Shaping a minibinder for dethiobiotin synthetase

A tryptophan, with an aspartate on one side and two prolines on the other, marks a surface loop of our target, dethiobiotin synthetase from Cyanobacteriota. Our starting binder, a helical protein of 90 residues, lies against this loop and its surroundings. Every structure and every conclusion about binding here comes from computational prediction, with nothing measured.

Target sequence: MDYPTAYRFLTQQGQADPQDGEALLVRLSRGQPPIPGQITTVLLALKVVYEGLRGAPTLERDLANALYTLARDSRHWFEQGHRQGVDWPPLLGDDLRRISEAVGYIFADRWENIKAPL

Starting binder: DSAEEYEELARALEEKIKKLSGKELAELVAKAADKLSGKISEQEKKIIEYNIRQLEKGNKLVLYSLVEYAMEDSEYKALKSILADVLGSQ

Co-folded model of the target and the binder:
Amino acid sequence: MDYPTAYRFLTQQGQADPQDGEALLVRLSRGQPPIPGQITTVLLALKVVYEGLRGAPTLERDLANALYTLARDSRHWFEQGHRQGVDWPPLLGDDLRRISEAVGYIFADRWENIKAPL
Amino acid sequence: DSAEEYEELARALEEKIKKLSGKELAELVAKAADKLSGKISEQEKKIIEYNIRQLEKGNKLVLYSLVEYAMEDSEYKALKSILADVLGSQ
């Protein structure tokens, strides 16, 4: 996966277009678990974007919004589904924490070891 | 590399999914887990139980999660063994 592909993927995920029923945030908002491999793809795209932005003094607003939305809204929908009795995959909470940490590493220009994507 | 290994395992799993019902797959997973008595971490137990519940509901695609965990690292040894047992059964 190259940087432009990862950039487009992440910005599309952050848009959470309701007509894109397979997008991670759309699925979570509906109480649906991620598609197999979806979390891994998100984490890979985050790593690619980190590497492409390494050392840069700025990042584009569209990307910043997508990253913020992914970290905030994924946690929000996970917690809402939990309160509503959704039977989430047992590692989903950890997976979303890994996404949030990766977003923080991108903003800090400092990547720490996150357990590798599958 | 791991992408090729994932696809090989996923293809083998697809053959099982085509042949067996969700309930039959749940039985295979439960039997494989019983063989490992006491060698399964608490986190692995939760994953196995989730898989069994989903399989009993007919969601057979949940088994691709086991392939993902088998590729992650040696941390999930029980899940790797369960996957191997399910793929090696009739």

The binder's third helix faces the target stretch from Asp87 to Leu91, while its fourth reaches the target's Pro36 and Gly37. Mutations are always in the binder. Each mutant is made from, and compared with, the current lead, which at first is the starting design.

1. Q: Say we put serine in place of Lys46, which rests on the target's Pro90, and asparagine in place of Gln54, which grazes its Asp87. Gain, loss, or no real change in predicted binding? A: Loss. The mutant finds no reliable placement on the target. Both side chains are shorter and may no longer reach, though we cannot tell which matters.

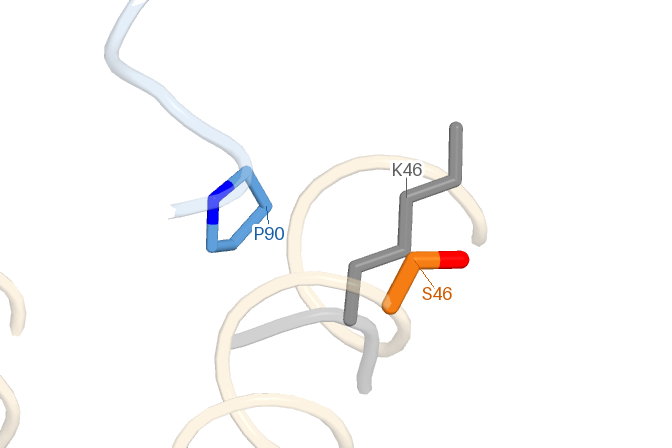
Serine in place of Lys46 near the target's Pro90, overlaid on the earlier pose, with the old side chain gray, the new one orange and the target blue. Dashes in these pictures mark polar contacts in a single prediction; the description keeps to bonds found in a majority of the models.

2. Q: Judge the mutant with asparagine in place of Arg53, which forms a salt bridge with the target's Asp87, and threonine in place of Glu75, a loop residue without a steady contact. Does predicted binding drop? A: Yes, it drops, and the docking becomes uncertain. Short, neutral asparagine cannot make a salt bridge, so position 53 is the likelier cause.

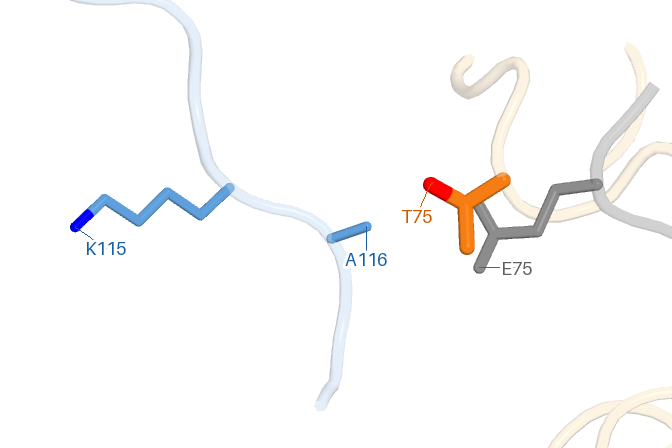
Threonine in place of Glu75, with the target's Lys115 and Ala116.

3. Q: Claim: with arginine in place of Glu7, in the first helix and clear of the target, the mutant and the current lead are predicted to bind about equally. True or false? A: True, about equally. Arginine makes no steady contact either, so the charge reversal is probably too remote to matter.

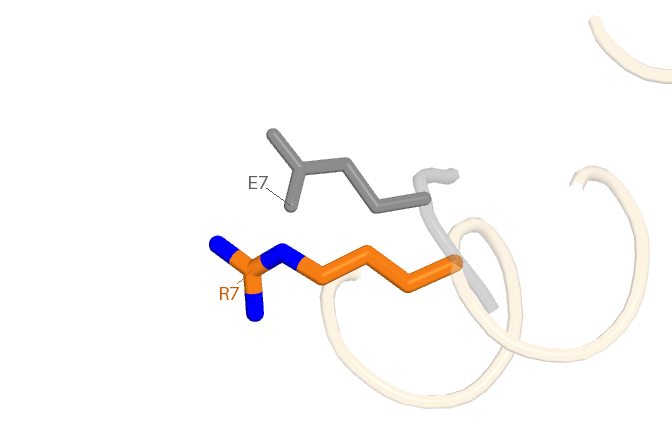
Arginine in place of Glu7, with no target residue near enough to draw.

4. Q: Glu72, in the fourth helix, leans on the target's Leu118. Does lysine in place of Glu72 sacrifice predicted binding strength? A: No, strength is preserved. Lysine has no lasting contact, which suggests that this touch on Leu118 is worth little. We keep the current lead.

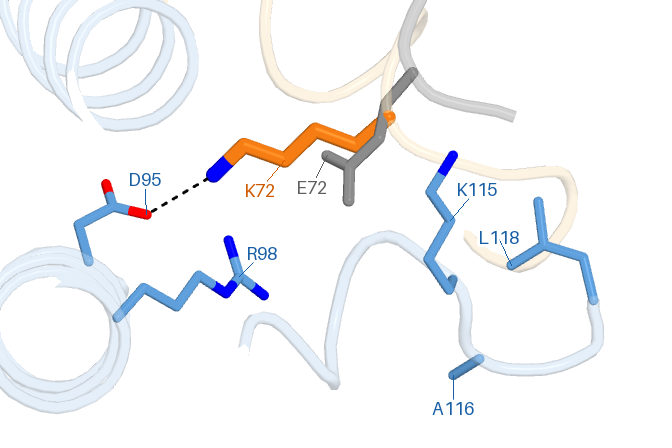
Lysine in place of Glu72, with the target's Asp95, Arg98 and Leu118.

5. Q: Suppose we put glutamine in place of Arg53, the partner of the target's Asp87, and leucine in place of Glu68, which packs against the target's Pro36 and hydrogen-bonds to its Gly37 backbone. Predicted gain, loss, or no real change? A: Loss, with no dependable bound arrangement. Glutamine lacks the charge and leucine's side chain cannot hydrogen-bond, so either could be responsible.

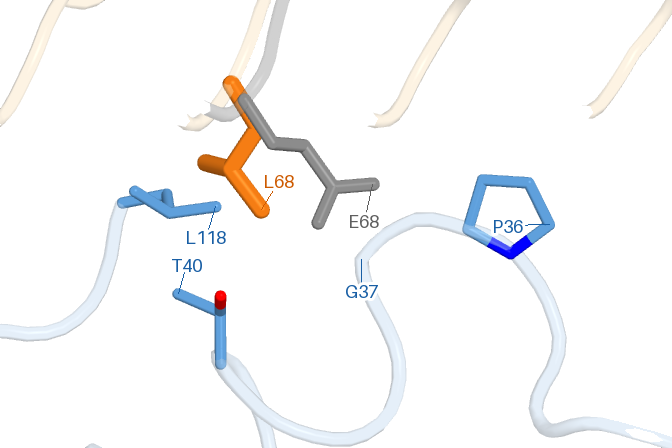
Leucine in place of Glu68, overlaid on the earlier pose beside the target's Pro36, Gly37 and Thr40.

6. Q: Tyr50, in the third helix, lies across the target's Asp87, Trp88, Pro89 and Pro90. Judge methionine in place of Tyr50: does modelled binding drop? A: Yes, it drops, and this single mutation leaves the binder's position in doubt. Aromatic rings stack well against prolines, and a slim, flexible methionine probably cannot cover the same surface.

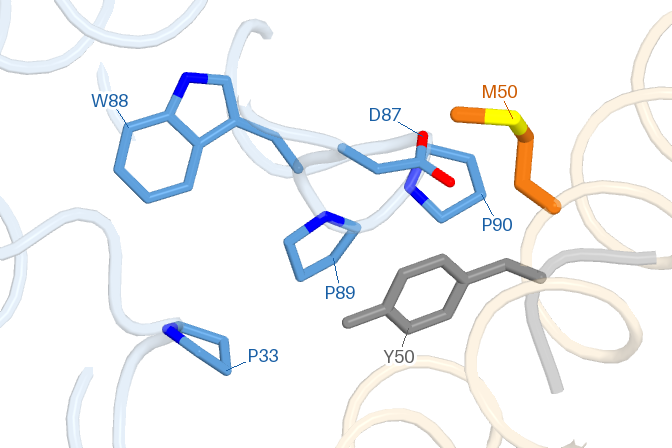
Methionine in place of Tyr50, with the target's Pro33 and its loop from Asp87 to Pro90.

7. Q: We put lysine in place of Gln54, valine in place of Leu61, serine in place of Glu68 and aspartate in place of Glu75. The first two old residues brush the target's Asp87 and Pro36 respectively, Glu68 meets its Pro36 and Gly37, and Glu75 has no steady partner. Claim: predicted binding stays about equal. True or false? A: False; the mutant is expected to bind worse and has no convincing pose. Serine may be too short to stand in for Glu68, but four mutations obscure the cause.

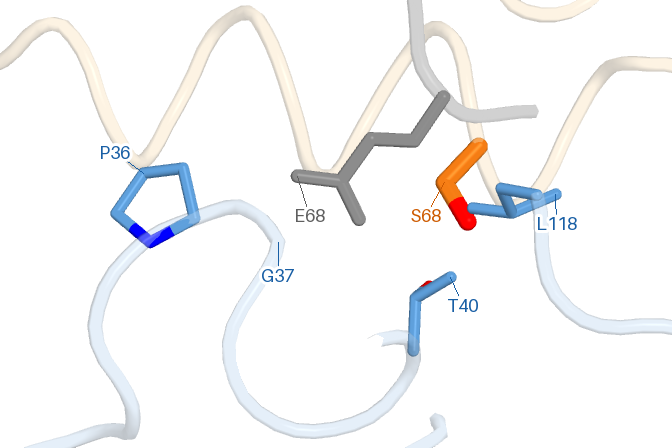
Serine in place of Glu68, overlaid on the earlier pose near the target's Pro36, Gly37 and Thr40.

8. Q: Leu61 skims the target's Pro36, and Glu72 rests on its Leu118. Does aspartate in place of Leu61, with threonine in place of Glu72, sacrifice predicted strength? A: No, strength improves, and this becomes the current lead. Asp61 still only skims Pro36, Thr72 has no steady contact, and the binder's Glu68 stops packing against Pro36. These contacts do not explain the gain.

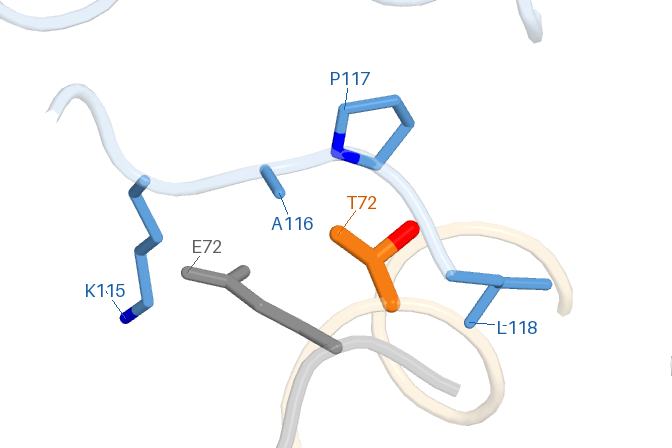
Threonine in place of Glu72, with the target's Lys115 through Leu118.

9. Q: Say we engineer arginine in place of Tyr69, which sits in the fourth helix against the target's Leu91. Predicted gain, loss, or no real change? A: Gain, and we carry it forward. Arg69 keeps the Leu91 contact and adds a salt bridge to the target's Asp95, while the binder's Ile47 picks up Pro90. Arginine offers a greasy stem and a charged tip, and the new bridge apparently outweighs any repulsion from the target's nearby Arg98.

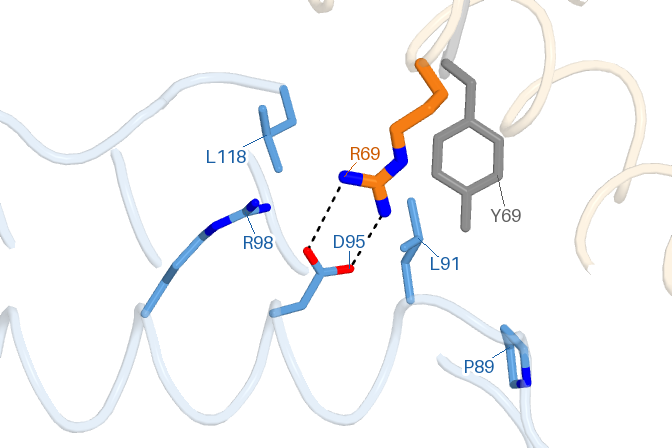
Arginine in place of Tyr69, with the target's Leu91, Asp95 and Arg98.

10. Q: Judge methionine in place of Gln43, which touches the target's Leu91, together with leucine in place of Ala84, in the fifth helix and off the interface. Does predicted binding drop? A: No, it climbs, and both mutations join the current lead. Met43 covers Pro90 as well as Leu91, while Leu84 stays out of contact. A nonpolar side chain plausibly suits this greasy patch, though neither mutation is tested alone.

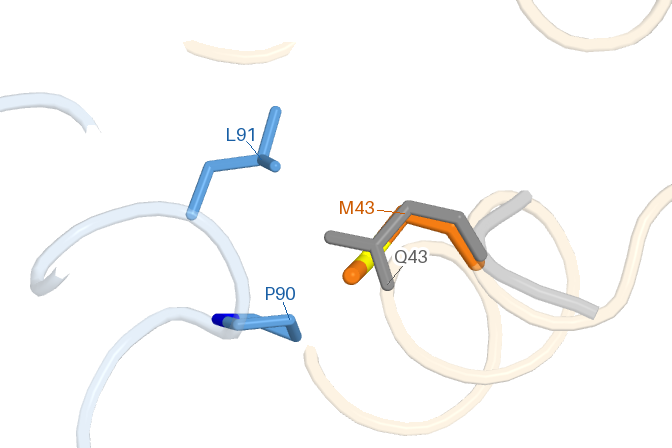
Methionine in place of Gln43, with the target's Pro90 and Leu91.

11. Q: Tyr64 packs against the target's Pro36, while Leu66 has no steady target contact. Claim: leucine in place of Tyr64 and methionine in place of Leu66 leave predicted binding about equal. True or false? A: True, so neither is kept. Leu64 still meets Pro36 and Met66 has no partner. The binder's Asp61 and Glu68 gain packing on Pro36 and Gly37 respectively, while its Met43 loses Pro90, shifts that may cancel.

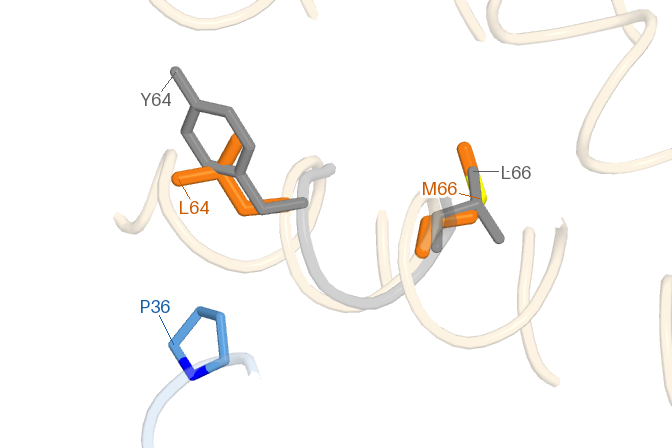
Leucine in place of Tyr64 and methionine in place of Leu66, with the target's Pro36.

12. Q: Met43 covers the target's Pro90 and Leu91, and Arg53 pairs with its Asp87. Do tyrosine in place of Met43 and lysine in place of Arg53 sacrifice predicted strength? A: Yes, a great deal, and no trustworthy pose remains. The rigid ring may crowd the patch, or lysine, though positive, may miss arginine's reach and two-pronged hydrogen bonding.

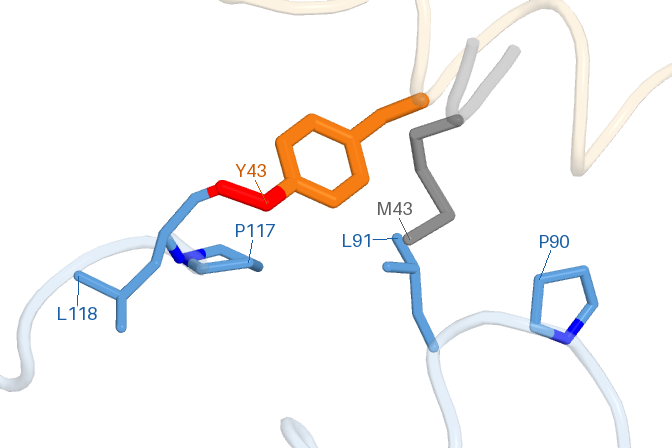
Tyrosine in place of Met43, with the target's Pro90, Leu91, Pro117 and Leu118.

13. Q: Now take leucine in place of Tyr64 alone, at the contact with the target's Pro36. Predicted gain, loss, or no real change? A: No real change, and the current lead stands. Leucine keeps that contact, although the binder's Met43 again slips off Pro90. Pro36 seems content with either an aromatic or an aliphatic neighbour.

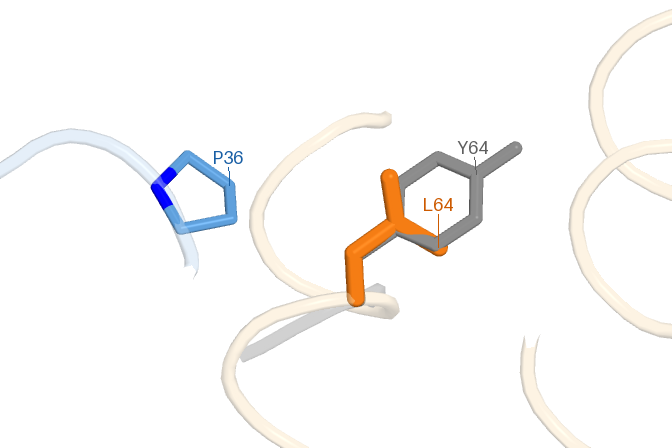
Leucine in place of Tyr64, with the target's Pro36.

14. Q: Judge aspartate in place of Lys46, threonine in place of Ile47, arginine in place of Tyr50 and glutamate in place of Arg69. Together the old residues cover the target from Asp87 to Leu91 and pair with its Asp95. Does predicted binding drop? A: Yes, steeply, with no credible docking. Nonpolar surface is stripped away and Glu69 would face the like charge of Asp95; both probably hurt.

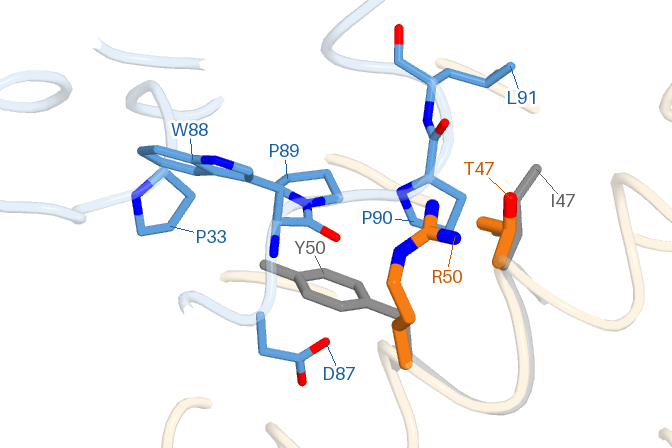
Arginine in place of Tyr50 and threonine in place of Ile47, overlaid on the earlier pose by the target's Asp87 through Leu91.

15. Q: Claim: proline in place of Glu42, a third-helix residue with no steady target contact, leaves predicted binding about equal. True or false? A: True, and we do not keep it. Pro42 makes no contact either. Proline often breaks helices, but is presumably tolerated here because it falls near the helix's start.

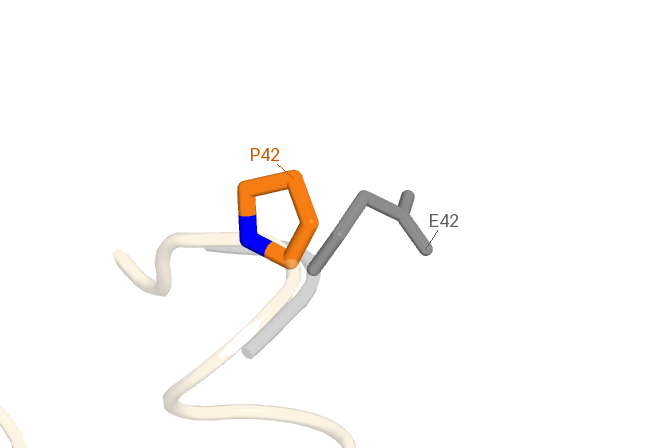
Proline in place of Glu42, with no target residue in range.

16. Q: Arg53 pairs with the target's Asp87, and Asp61 and Ser65 graze its Pro36. Glu68 now hydrogen-bonds to the target's Gly37 and Thr40 and touches its Pro117. Do phenylalanine in place of Arg53, serine in place of Asp61, threonine in place of Ser65 and leucine in place of Glu68 sacrifice predicted strength? A: Yes, severely, and the placement is unreliable. Two polar anchors turn nonpolar at once, a likely cause that we cannot separate from the other mutations.

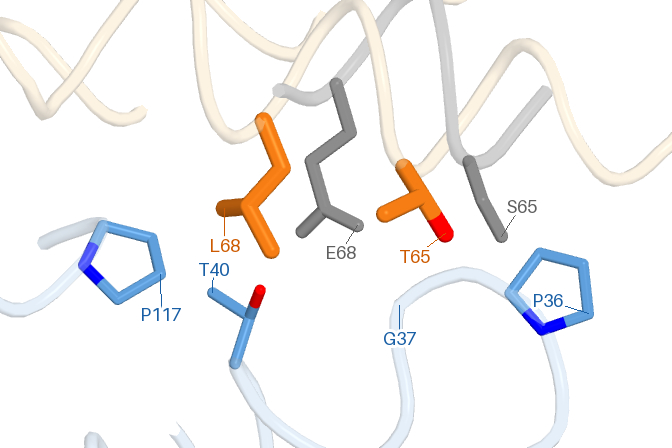
Leucine in place of Glu68 and threonine in place of Ser65, with the target's Pro36, Gly37 and Thr40.

17. Q: Say we put arginine in place of Ala30, asparagine in place of Leu36, leucine in place of Tyr64 and leucine in place of Val67. Only Tyr64 steadily touches the target, at Pro36. Predicted gain, loss, or no real change? A: Gain, and all four enter the current lead. Leu64 retains Pro36, the other three make no steady contact, and the binder's Met43 loses Pro90. Since Leu64 alone is neutral, the others may help through the binder's own fold; the contacts offer no explanation.

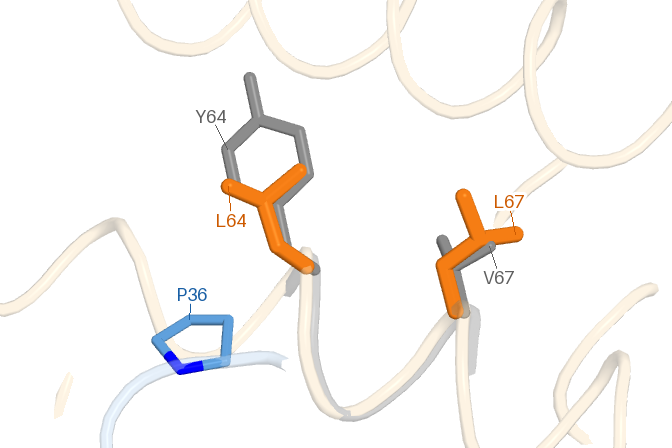
Leucine in place of both Tyr64 and Val67, with the target's Pro36.

18. Q: Judge isoleucine in place of Met43, which rests on the target's Leu91, with lysine in place of Glu68, which hydrogen-bonds to its Thr40. Does predicted binding drop? A: Yes, sharply. Ile43 still meets Leu91, but Lys68 merely leans on Thr40. The lost hydrogen bond and reversed charge are the likelier causes, though branched isoleucine may also fit poorly.

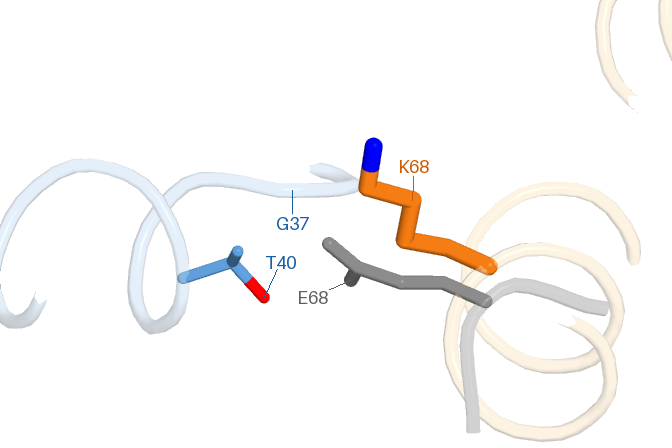
Lysine in place of Glu68, with the target's Gly37 and Thr40.

19. Q: Met43 and Arg69 both contact the target's Leu91, and Arg69 bridges to its Asp95, close to Arg98. Claim: leucine in place of Met43 and methionine in place of Arg69 leave predicted binding about equal. True or false? A: False; the mutant is expected to bind far worse, with no settled pose. Methionine cannot pair with Asp95, which fits the lesson of mutant 9, but Leu43 may share the blame.

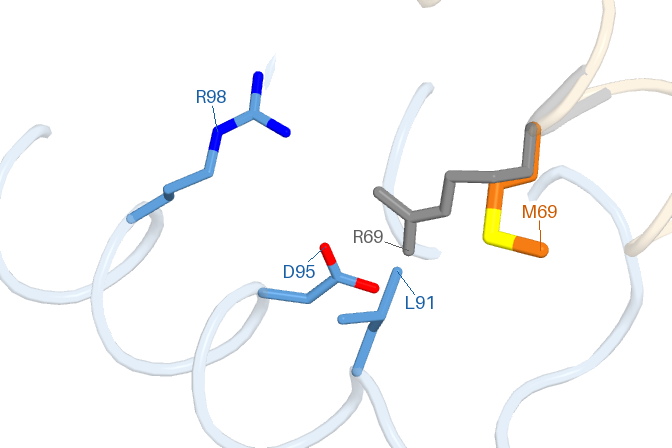
Methionine in place of Arg69, overlaid on the earlier pose near the target's Leu91, Asp95 and Arg98.

The best design is mutant 17, which also inherits the mutations of mutants 8, 9 and 10. It is predicted to bind far better than the start, through a confidently modelled interface.

Final binder: DSAEEYEELARALEEKIKKLSGKELAELVRKAADKNSGKISEMEKKIIEYNIRQLEKGNKDVLLSLLERAMTDSEYKALKSILLDVLGSQ

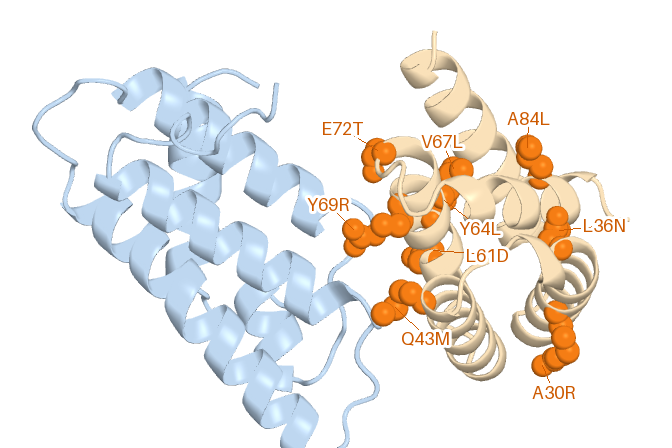
The final complex, with the target pale blue, the binder pale orange and the side chains that differ from the start as orange spheres.

So what does this target want? The predictions favor an aromatic ring at binder position 50, spread over the target's Asp87 to Pro90, and nonpolar cover for its Leu91 from Met43 and Ile47, joined by the binder's Tyr76. They favor arginines at 53 and 69, pairing with the target's Asp87 and Asp95, and a hydrogen-bonding glutamate at 68 by its Thr40. Near the target's Pro36, leucine or tyrosine serves at 64, with aspartate alongside at 61.

The evidence is cleanest for Tyr50 and Arg69, each tested by a single mutation; positions 43, 47, 53, 61 and 68 change only in company. Positions 7, 42 and 72 tolerate the substitutions tried. The predictions argue against giving up the ring at 50, the arginines at 53 and 69 or the glutamate at 68, and against assuming that a similar side chain can replace Met43.